# Nanobody mutations against a C40 family peptidase

Target, a C40 family peptidase from Eubacteriales: MSPEEGFDCSGFTSYVYKTLFGIKLPRTARDQSGYGQPVSNADIAIGDILCFDWFKDDGICDHVGLYIGNGRYVHASSSDRTYFSDCGAVKEATVVFGRSPVISIRRIIP

Starting nanobody, numbered sequentially along the chain: QVQLVESGGGLVQAGGSLRLSCAASGSTGIPILRGWYRQAPGKQRELVAAILVNGYINYADSVKGRFTLSRDNAKNTVYLQMNSLKPEDTAVYYCNVLANGNYWGQGTQVTVSS

Backbone model:
Amino acid sequence: MSPEEGFDCSGFTSYVYKTLFGIKLPRTARDQSGYGQPVSNADIAIGDILCFDWFKDDGICDHVGLYIGNGRYVHASSSDRTYFSDCGAVKEATVVFGRSPVISIRRIIP
Amino acid sequence: QVQLVESGGGLVQAGGSLRLSCAASGSTGIPILRGWYRQAPGKQRELVAAILVNGYINYADSVKGRFTLSRDNAKNTVYLQMNSLKPEDTAVYYCNVLANGNYWGQGTQVTVSS
């Protein structure tokens, strides 16, 4: 997955990590939610992967984003499917612990 | 209608310096990754340097210690300071901004003569 081909959520996080760190993340959101080291909500830092259960409420990660500080994250939203050449696929949003359905936070580089 | 305007390229002798600038106009939203790629004749485009929104910077091994990526968020601009230039640095340099979309500049030629 690349910017020219368009992103899903885990493709976006993979692109950022490959570009900046040369690290290949797992392809799916579910697999990213178990990769790296777990981090508590209080210890979240810029670069951590937020793992959400948005759709099924079954405890399984179905969406991921990249934490950018100050309660903000960026993600590629499949519900707004556009290709990067046409696009607004990558969006910024606010995470609110206790309200947003975050089920895991993963630190890839300590 | 986002436009990336690159400037600062040109011809320079080996050992010299150039500073590339890339200014974004229009609304990108938050720029997640910004940086520079280059493409020499007959070669694939390669990453030179990129900066994440939090300030973390990655440099290609071939430019570490010689090139410095910086940003001025008030001007929505990134800079590439290129010192100790070598003929191998000769390429078209492209600005890239990954934000609410993926934006590329048209490229600026850098030529380093021996």
């Amino acid at each position: 997955m690349s910017p020219e081909e368009g992103f899903d959520c885990s493709g976006f996080t993979s692109y950022v990590y490959k570009t900046l760190f040369g690290i290949k993340l797992p392809r799916t959101a579910r697999d990213q939610s178990g990769y790296g080291q777990p981090v508590s909500n209080a210890d979240i830092a810029i670069g951590d992967i937020l793992c959400f259960d948005w759709f099924k409420d079954d405890g399984i990660c179905d969406h991921v984003g990249l934490y950018i500080g100050n309660g903000r994250y960026v993600h590629a939203s499949s519900s707004d499917r556009t290709y990067f050449s046409d696009c607004g696929a990558v969006k910024e949003a606010t995470v609110v612990f206790g309200r947003s359905p975050v089920i895991s936070i993963r630190r890839i580089i300590p | 209608q986002v436009q990336l305007v690159e400037s600062g390229g040109g011809l320079v002798q080996a050992g010299g310096s150039l500073r590339l600038s890339c200014a974004a106009s229009g609304s990108t939203g938050i720029p997640i990754l910004r940086g520079w790629y280059r493409q020499a004749p007959g070669k694939q485009r390669e990453l030179v340097a990129a900066i994440l929104v939090n300030g973390y910077i990655n440099y290609a091994d071939s430019v570490k210690g010689r090139f410095t990526l910086s940003r001025d968020n008030a001007k929505n601009t990134v800079y590439l300071q290129m010192n100790s230039l070598k003929p191998e640095d000769t390429a078209v340099y492209y600005c890239n901004v990954l934000a609410n979309g993926n934006y590329w500049g048209q490229g600026t030629q850098v030529t380093v003569s021996s």

All structures and outcomes here are computed predictions, not measurements, and real binding may differ.

## L33V+Y56F+L98I+N102D

The L33V+Y56F+L98I+N102D form of the binder is predicted to grip the target far less tightly than the starting design. In the starting binder, Leu33 (CDR1) rests on target Thr19 and Leu20, and Tyr56 (CDR2) on target Phe21. In CDR3, Leu98 meets target Phe7 and Tyr15, and Asn102 meets target Pro3. The mutant has no reliable placement, and no single mutation can be blamed. The starting design remains the current lead.

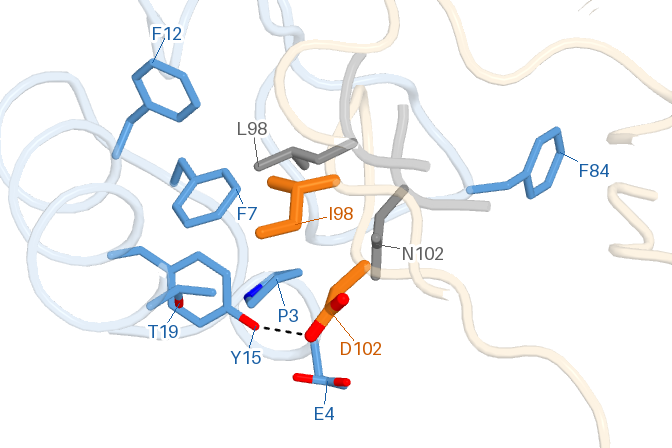
N102D and L98I near target Pro3, Phe7 and Tyr15, with old side chains in gray, new ones in orange and target residues in blue. In every panel, a dashed line is a polar contact in that particular model; only those that persist from model to model count as bonds in the text.

## V53F

The prediction marks V53F as a much worse binder. Val53 in CDR2 sits against Ile68 on a target strand, while the mutant finds no convincing position. Phenylalanine is also hydrophobic, but its ring may be hard to accommodate with the rest of the binder as it stands. The mutation is dropped.

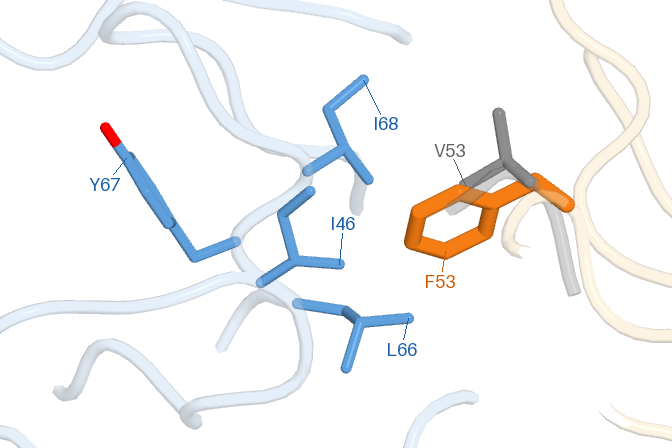
V53F beside target Ile46, Leu66 and Ile68.

## L33I

If we introduce L33I, we can expect looser binding. Binder Leu33 lies on target Thr19 and Leu20, and the mutant's contacts are uncertain. Isoleucine is the same size but branches closer to the backbone, which may suit this helix less well in the present setting. The current lead stands.

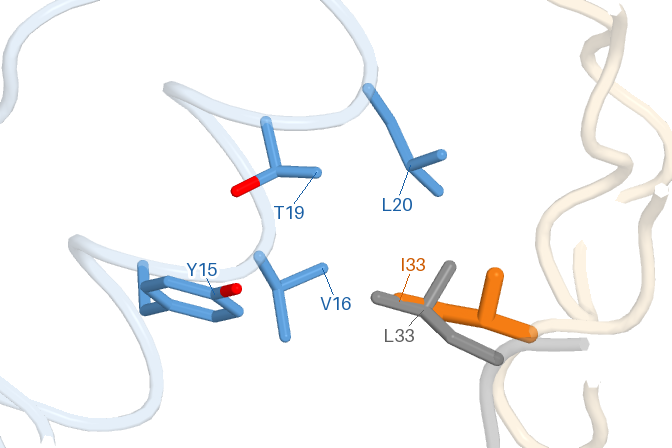
L33I with target Tyr15, Val16, Thr19 and Leu20.

## Y56I

In the Y56I variant, the modelled hold on the target is weaker than in the current lead. Binder Tyr56 pairs with another aromatic residue, target Phe21, whereas the isoleucine mutant cannot be placed with confidence. Hydrophobicity alone appears not to replace the ring, and tyrosine stays.

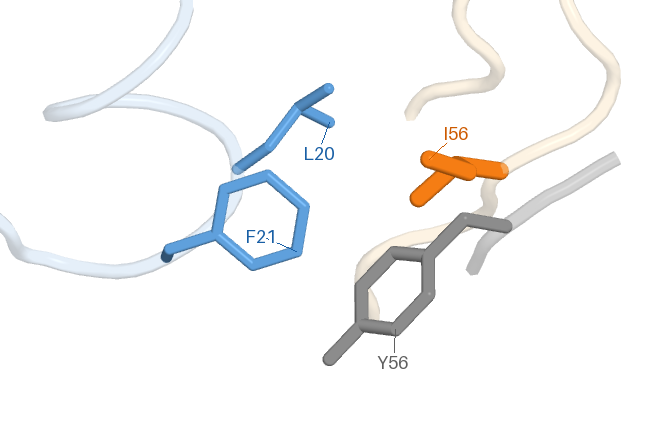
Y56I next to target Leu20 and Phe21.

## N58L

The N58L form is predicted to hold the target far less tightly. Asn58 in CDR2 touches target Leu20, so leucine might seem a natural partner, yet no dependable complex emerges. The small polar amide may offer something a hydrocarbon cannot, and asparagine is retained.

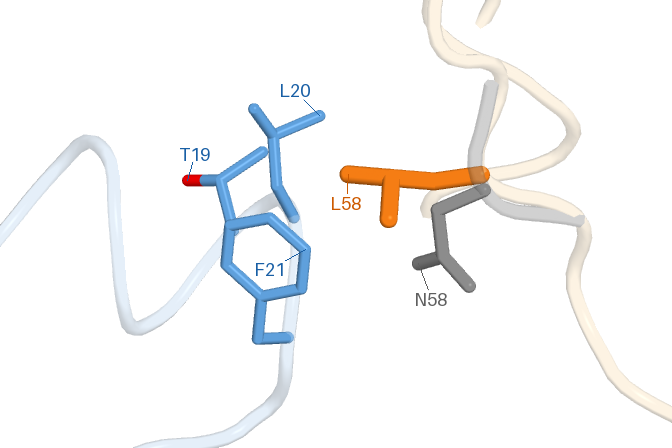
N58L, overlaid on the earlier design's pose, with target Thr19, Leu20 and Phe21.

## L52F

L52F is computed to be a better binder. Leu52 in CDR2 reaches only target Leu66, while phenylalanine keeps that contact and extends to target Val16, Leu20, Ile46 and Gly47. The ring seems to fill a hydrophobic space between helix, loop and strand. Elsewhere, binder framework Tyr37 gains a hydrogen bond to target Tyr15, and binder Tyr56 now also meets target Leu20. This mutant becomes the current lead.

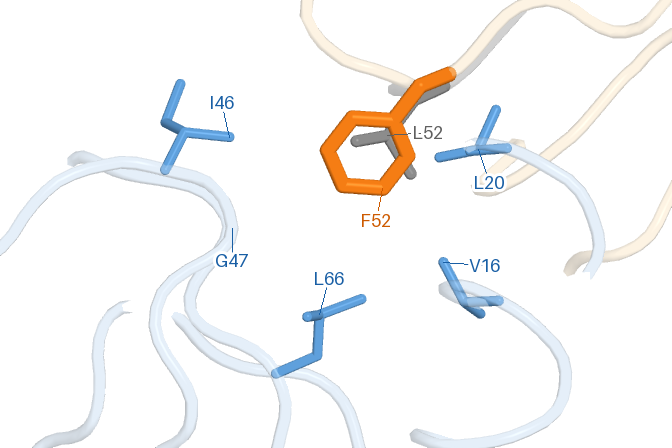
L52F among target Val16, Leu20, Ile46, Gly47 and Leu66.

## L33F

With L33F, we can expect much looser binding. In the current lead, binder Leu33 nestles against target Tyr15, Val16, Thr19 and Leu20. The mutant has no clear binding position, perhaps because a rigid ring is too bulky for this helical face. It is set aside.

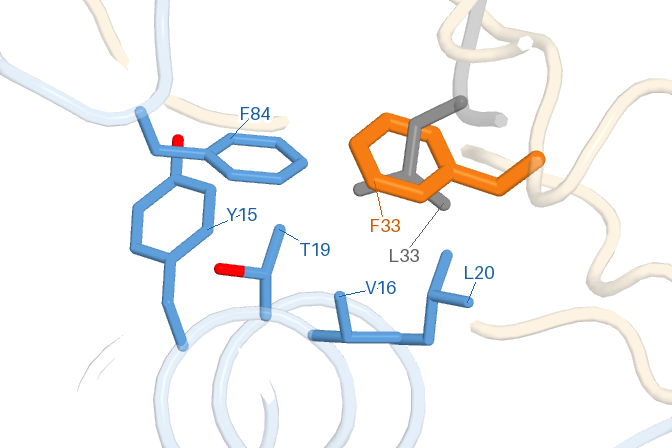
L33F with target Tyr15, Val16, Thr19, Leu20 and Phe84.

## N58V

In the N58V variant, predicted binding is far weaker than in the current lead. There, binder Asn58 both touches target Leu20 and hydrogen-bonds to the backbone of target Thr19. A valine side chain cannot make that bond, and the mutant's placement is unresolved. Together with N58L, this suggests a need for the amide, which is kept.

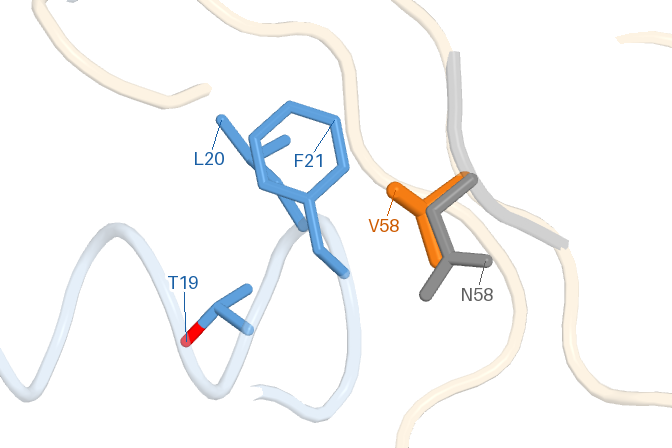
N58V, overlaid on the earlier design's pose, near target Thr19, Leu20 and Phe21.

## L33V

The L33V form is modelled as gripping the target much less tightly. It yields no trustworthy complex, and valine may be too short to cover target Tyr15, Val16, Thr19 and Leu20 as leucine does. Since phenylalanine also fares badly, binder position 33 appears to accept a narrow range of sizes. The current lead is unchanged.

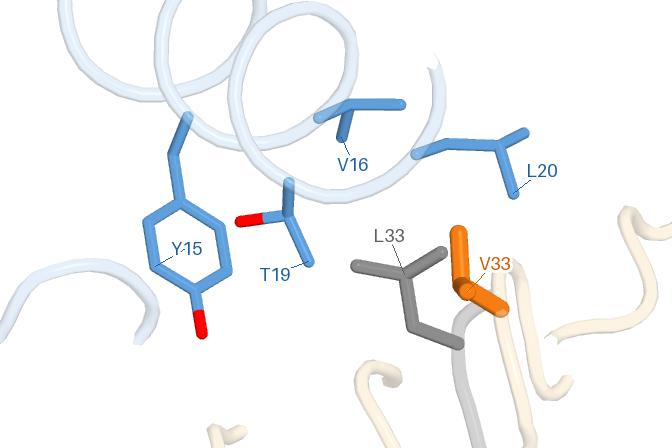
L33V facing target Tyr15, Val16, Thr19 and Leu20.

## Y56E

Y56E comes out as a far worse binder in the prediction. Binder Tyr56 covers target Leu20 and Phe21, but glutamate retains only the Phe21 contact. Losing the ring and placing a charge beside hydrophobic side chains probably both contribute. The mutation is not kept.

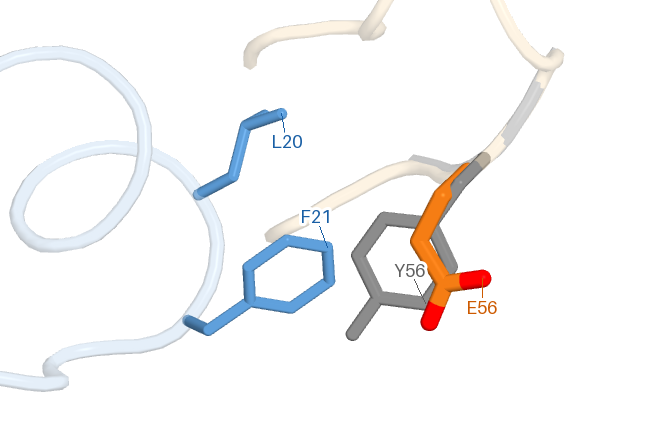
Y56E beside target Leu20 and Phe21.

## G101R

If we introduce G101R, the expected result is tighter binding. Gly101 in CDR3 has no consistent contact, and arginine only grazes target Asp86, Cys87 and Gly88. Its neighbour, binder Asn100, gains a backbone-to-backbone hydrogen bond with target Val90. Replacing a flexible glycine may steady the loop against that strand, since arginine's own contacts explain little. The current lead now carries L52F+G101R.

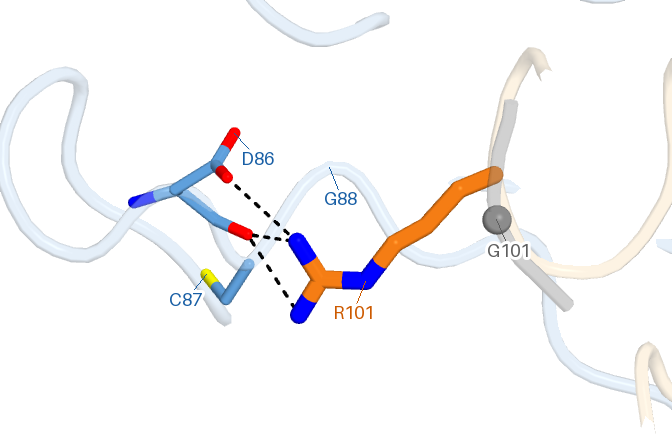
G101R near target Asp86, Cys87 and Gly88.

## F52H+Y56N+N58Q+L98I

In the F52H+Y56N+N58Q+L98I variant, the computed association is far weaker than in the current lead. Binder Phe52 and Tyr56 give way to more polar residues where they covered a hydrophobic surface including target Leu20, Phe21 and Leu66. Glutamine lengthens binder residue 58, which bonded to the backbone of target Thr19 and Leu20, and isoleucine reshapes residue 98 beside target Tyr15. Without a credible structure or separate tests, the cause stays open. None is adopted.

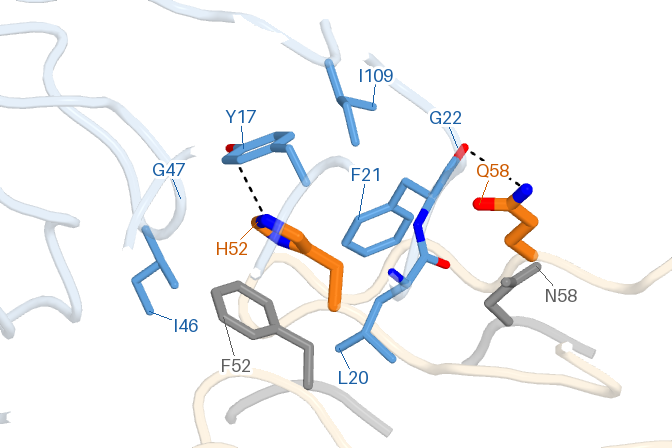
F52H and N58Q with target Leu20, Phe21, Ile46 and Gly47.

## I30N+L98I+A99V+N100R

The I30N+L98I+A99V+N100R form is predicted to grip far less tightly. In CDR1, Asn30 loses the contact Ile30 makes with target Glu92. In CDR3, Ile98 touches target Phe7 as well as Tyr15, and Val99, like alanine, only brushes target Val90. Binder Arg100 keeps the backbone bond to target Val90, adding a salt bridge to target Asp86 and contact with Ala89.

The binder also shifts. Its Tyr37 gains a hydrogen bond to target Thr19, and its Arg101 meets target Glu4 and bonds to the Cys87 backbone. Meanwhile, binder Leu33 leaves target Val16, and binder Phe52 leaves target Gly47. The new polar contacts may not repay the disturbed packing, though no one mutation can be singled out. The set is discarded.

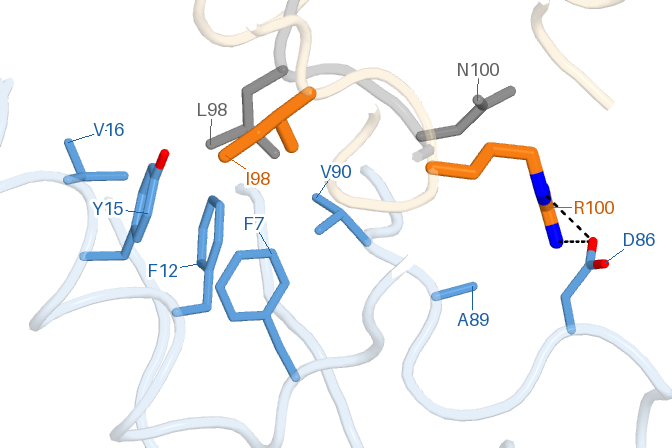
L98I and N100R with target Phe7, Tyr15, Asp86, Ala89 and Val90.

## L33I+V53F+N100D+N102L

The prediction rates L33I+V53F+N100D+N102L a better binder. Binder Ile33 keeps target Val16, Thr19 and Leu20 but gives up Tyr15, which binder Leu102 now reaches along with target Pro3. Binder Phe53 spreads from target Ile68 onto Ile46. Binder Asp100 preserves the bond to target Val90, which uses only backbone atoms. Elsewhere, binder Ile30 loses target Glu92, and binder Phe52 loses target Val16 and Gly47.

Broader hydrophobic coverage at binder positions 53 and 102 is a plausible reason, but neither is isolated here. L33I and V53F each hurt the starting design, so their effects may depend on neighbours such as binder Phe52. All four mutations join the current lead.

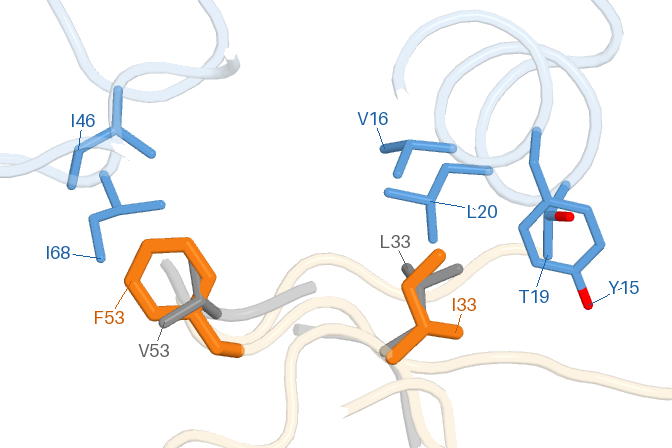
L33I and V53F with target Val16, Thr19, Leu20, Ile46 and Ile68.

## I33K+Y56W+L98I+L102P

With I33K+Y56W+L98I+L102P, we can expect much looser binding. The mutant's position is too uncertain to read contacts from. Binder Lys33 would bring a charge to target Val16 and Leu20, and Trp56 extra bulk to target Phe21. Binder Ile98 alters a side chain seated on target Phe7, Phe12 and Tyr15, while Pro102 constrains CDR3 beside target Pro3. Any of these could be responsible, and none is carried forward.

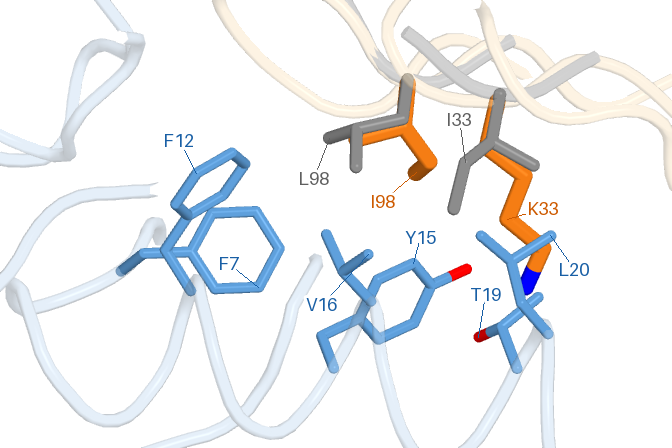
L98I and I33K, overlaid on the earlier design's pose, with target Phe7, Phe12, Tyr15, Val16 and Leu20.

## I33Q

In the I33Q variant, modelled binding is far weaker than in the current lead. Binder Ile33 lies against target Val16, Thr19 and Leu20, and with glutamine no well-defined complex appears. Burying an amide against this mostly nonpolar surface is probably costly. Isoleucine stays.

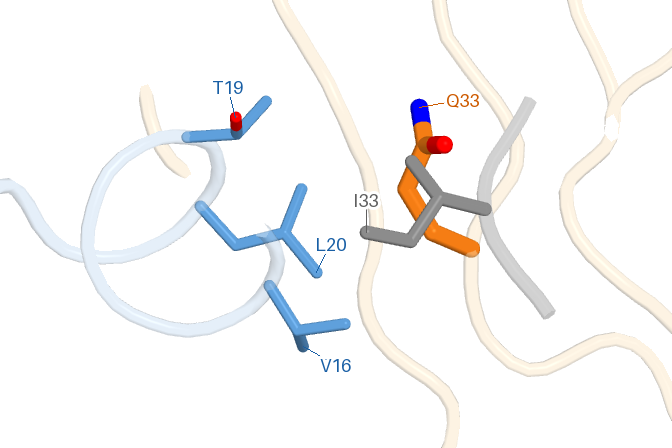
I33Q beside target Val16, Thr19 and Leu20.

## L33I+L52F+V53F+N100D+G101R+N102L

The best design overall combines these mutations and is predicted to bind far better than the starting nanobody, with a confidently modelled interface.

Final sequence: QVQLVESGGGLVQAGGSLRLSCAASGSTGIPIIRGWYRQAPGKQRELVAAIFFNGYINYADSVKGRFTLSRDNAKNTVYLQMNSLKPEDTAVYYCNVLADRLYWGQGTQVTVSS

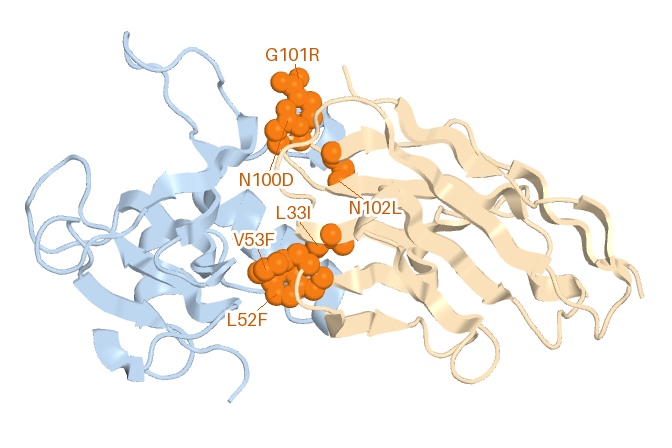
The whole final complex, with the target in pale blue, the binder in pale orange and side chains that differ from the start as orange spheres.

## What this target wants from a binder

The predictions favor a closely fitted hydrophobic surface. In CDR2, that means aromatic rings: Phe52 and Phe53 across target Leu20, Ile46, Leu66 and Ile68, and Tyr56 over target Leu20 and Phe21. In CDR1, Ile32 covers target Phe12 and Val74, and position 33 suits leucine or, in the final combination, isoleucine. Binder Phe53 is likewise favored only in that combination. In CDR3, Leu98 and Leu102 cover target Pro3, Phe7, Phe12 and Tyr15.

Hydrogen bonds complete the modelled interface: binder Asn58 to the backbone of target Thr19, the backbone of binder residue 100 to target Val90, and framework Tyr37 and Trp104 to target Tyr15 and Glu4, respectively. Arginine is preferred to glycine at binder position 101.

On the binder, the predictions argue against smaller, aromatic or polar residues at 33, losing the ring at 56, and hydrophobic replacements at 58. L98I appears only in losing combinations, so its own effect is unknown. They also caution against adding polar contacts at the expense of hydrophobic fit.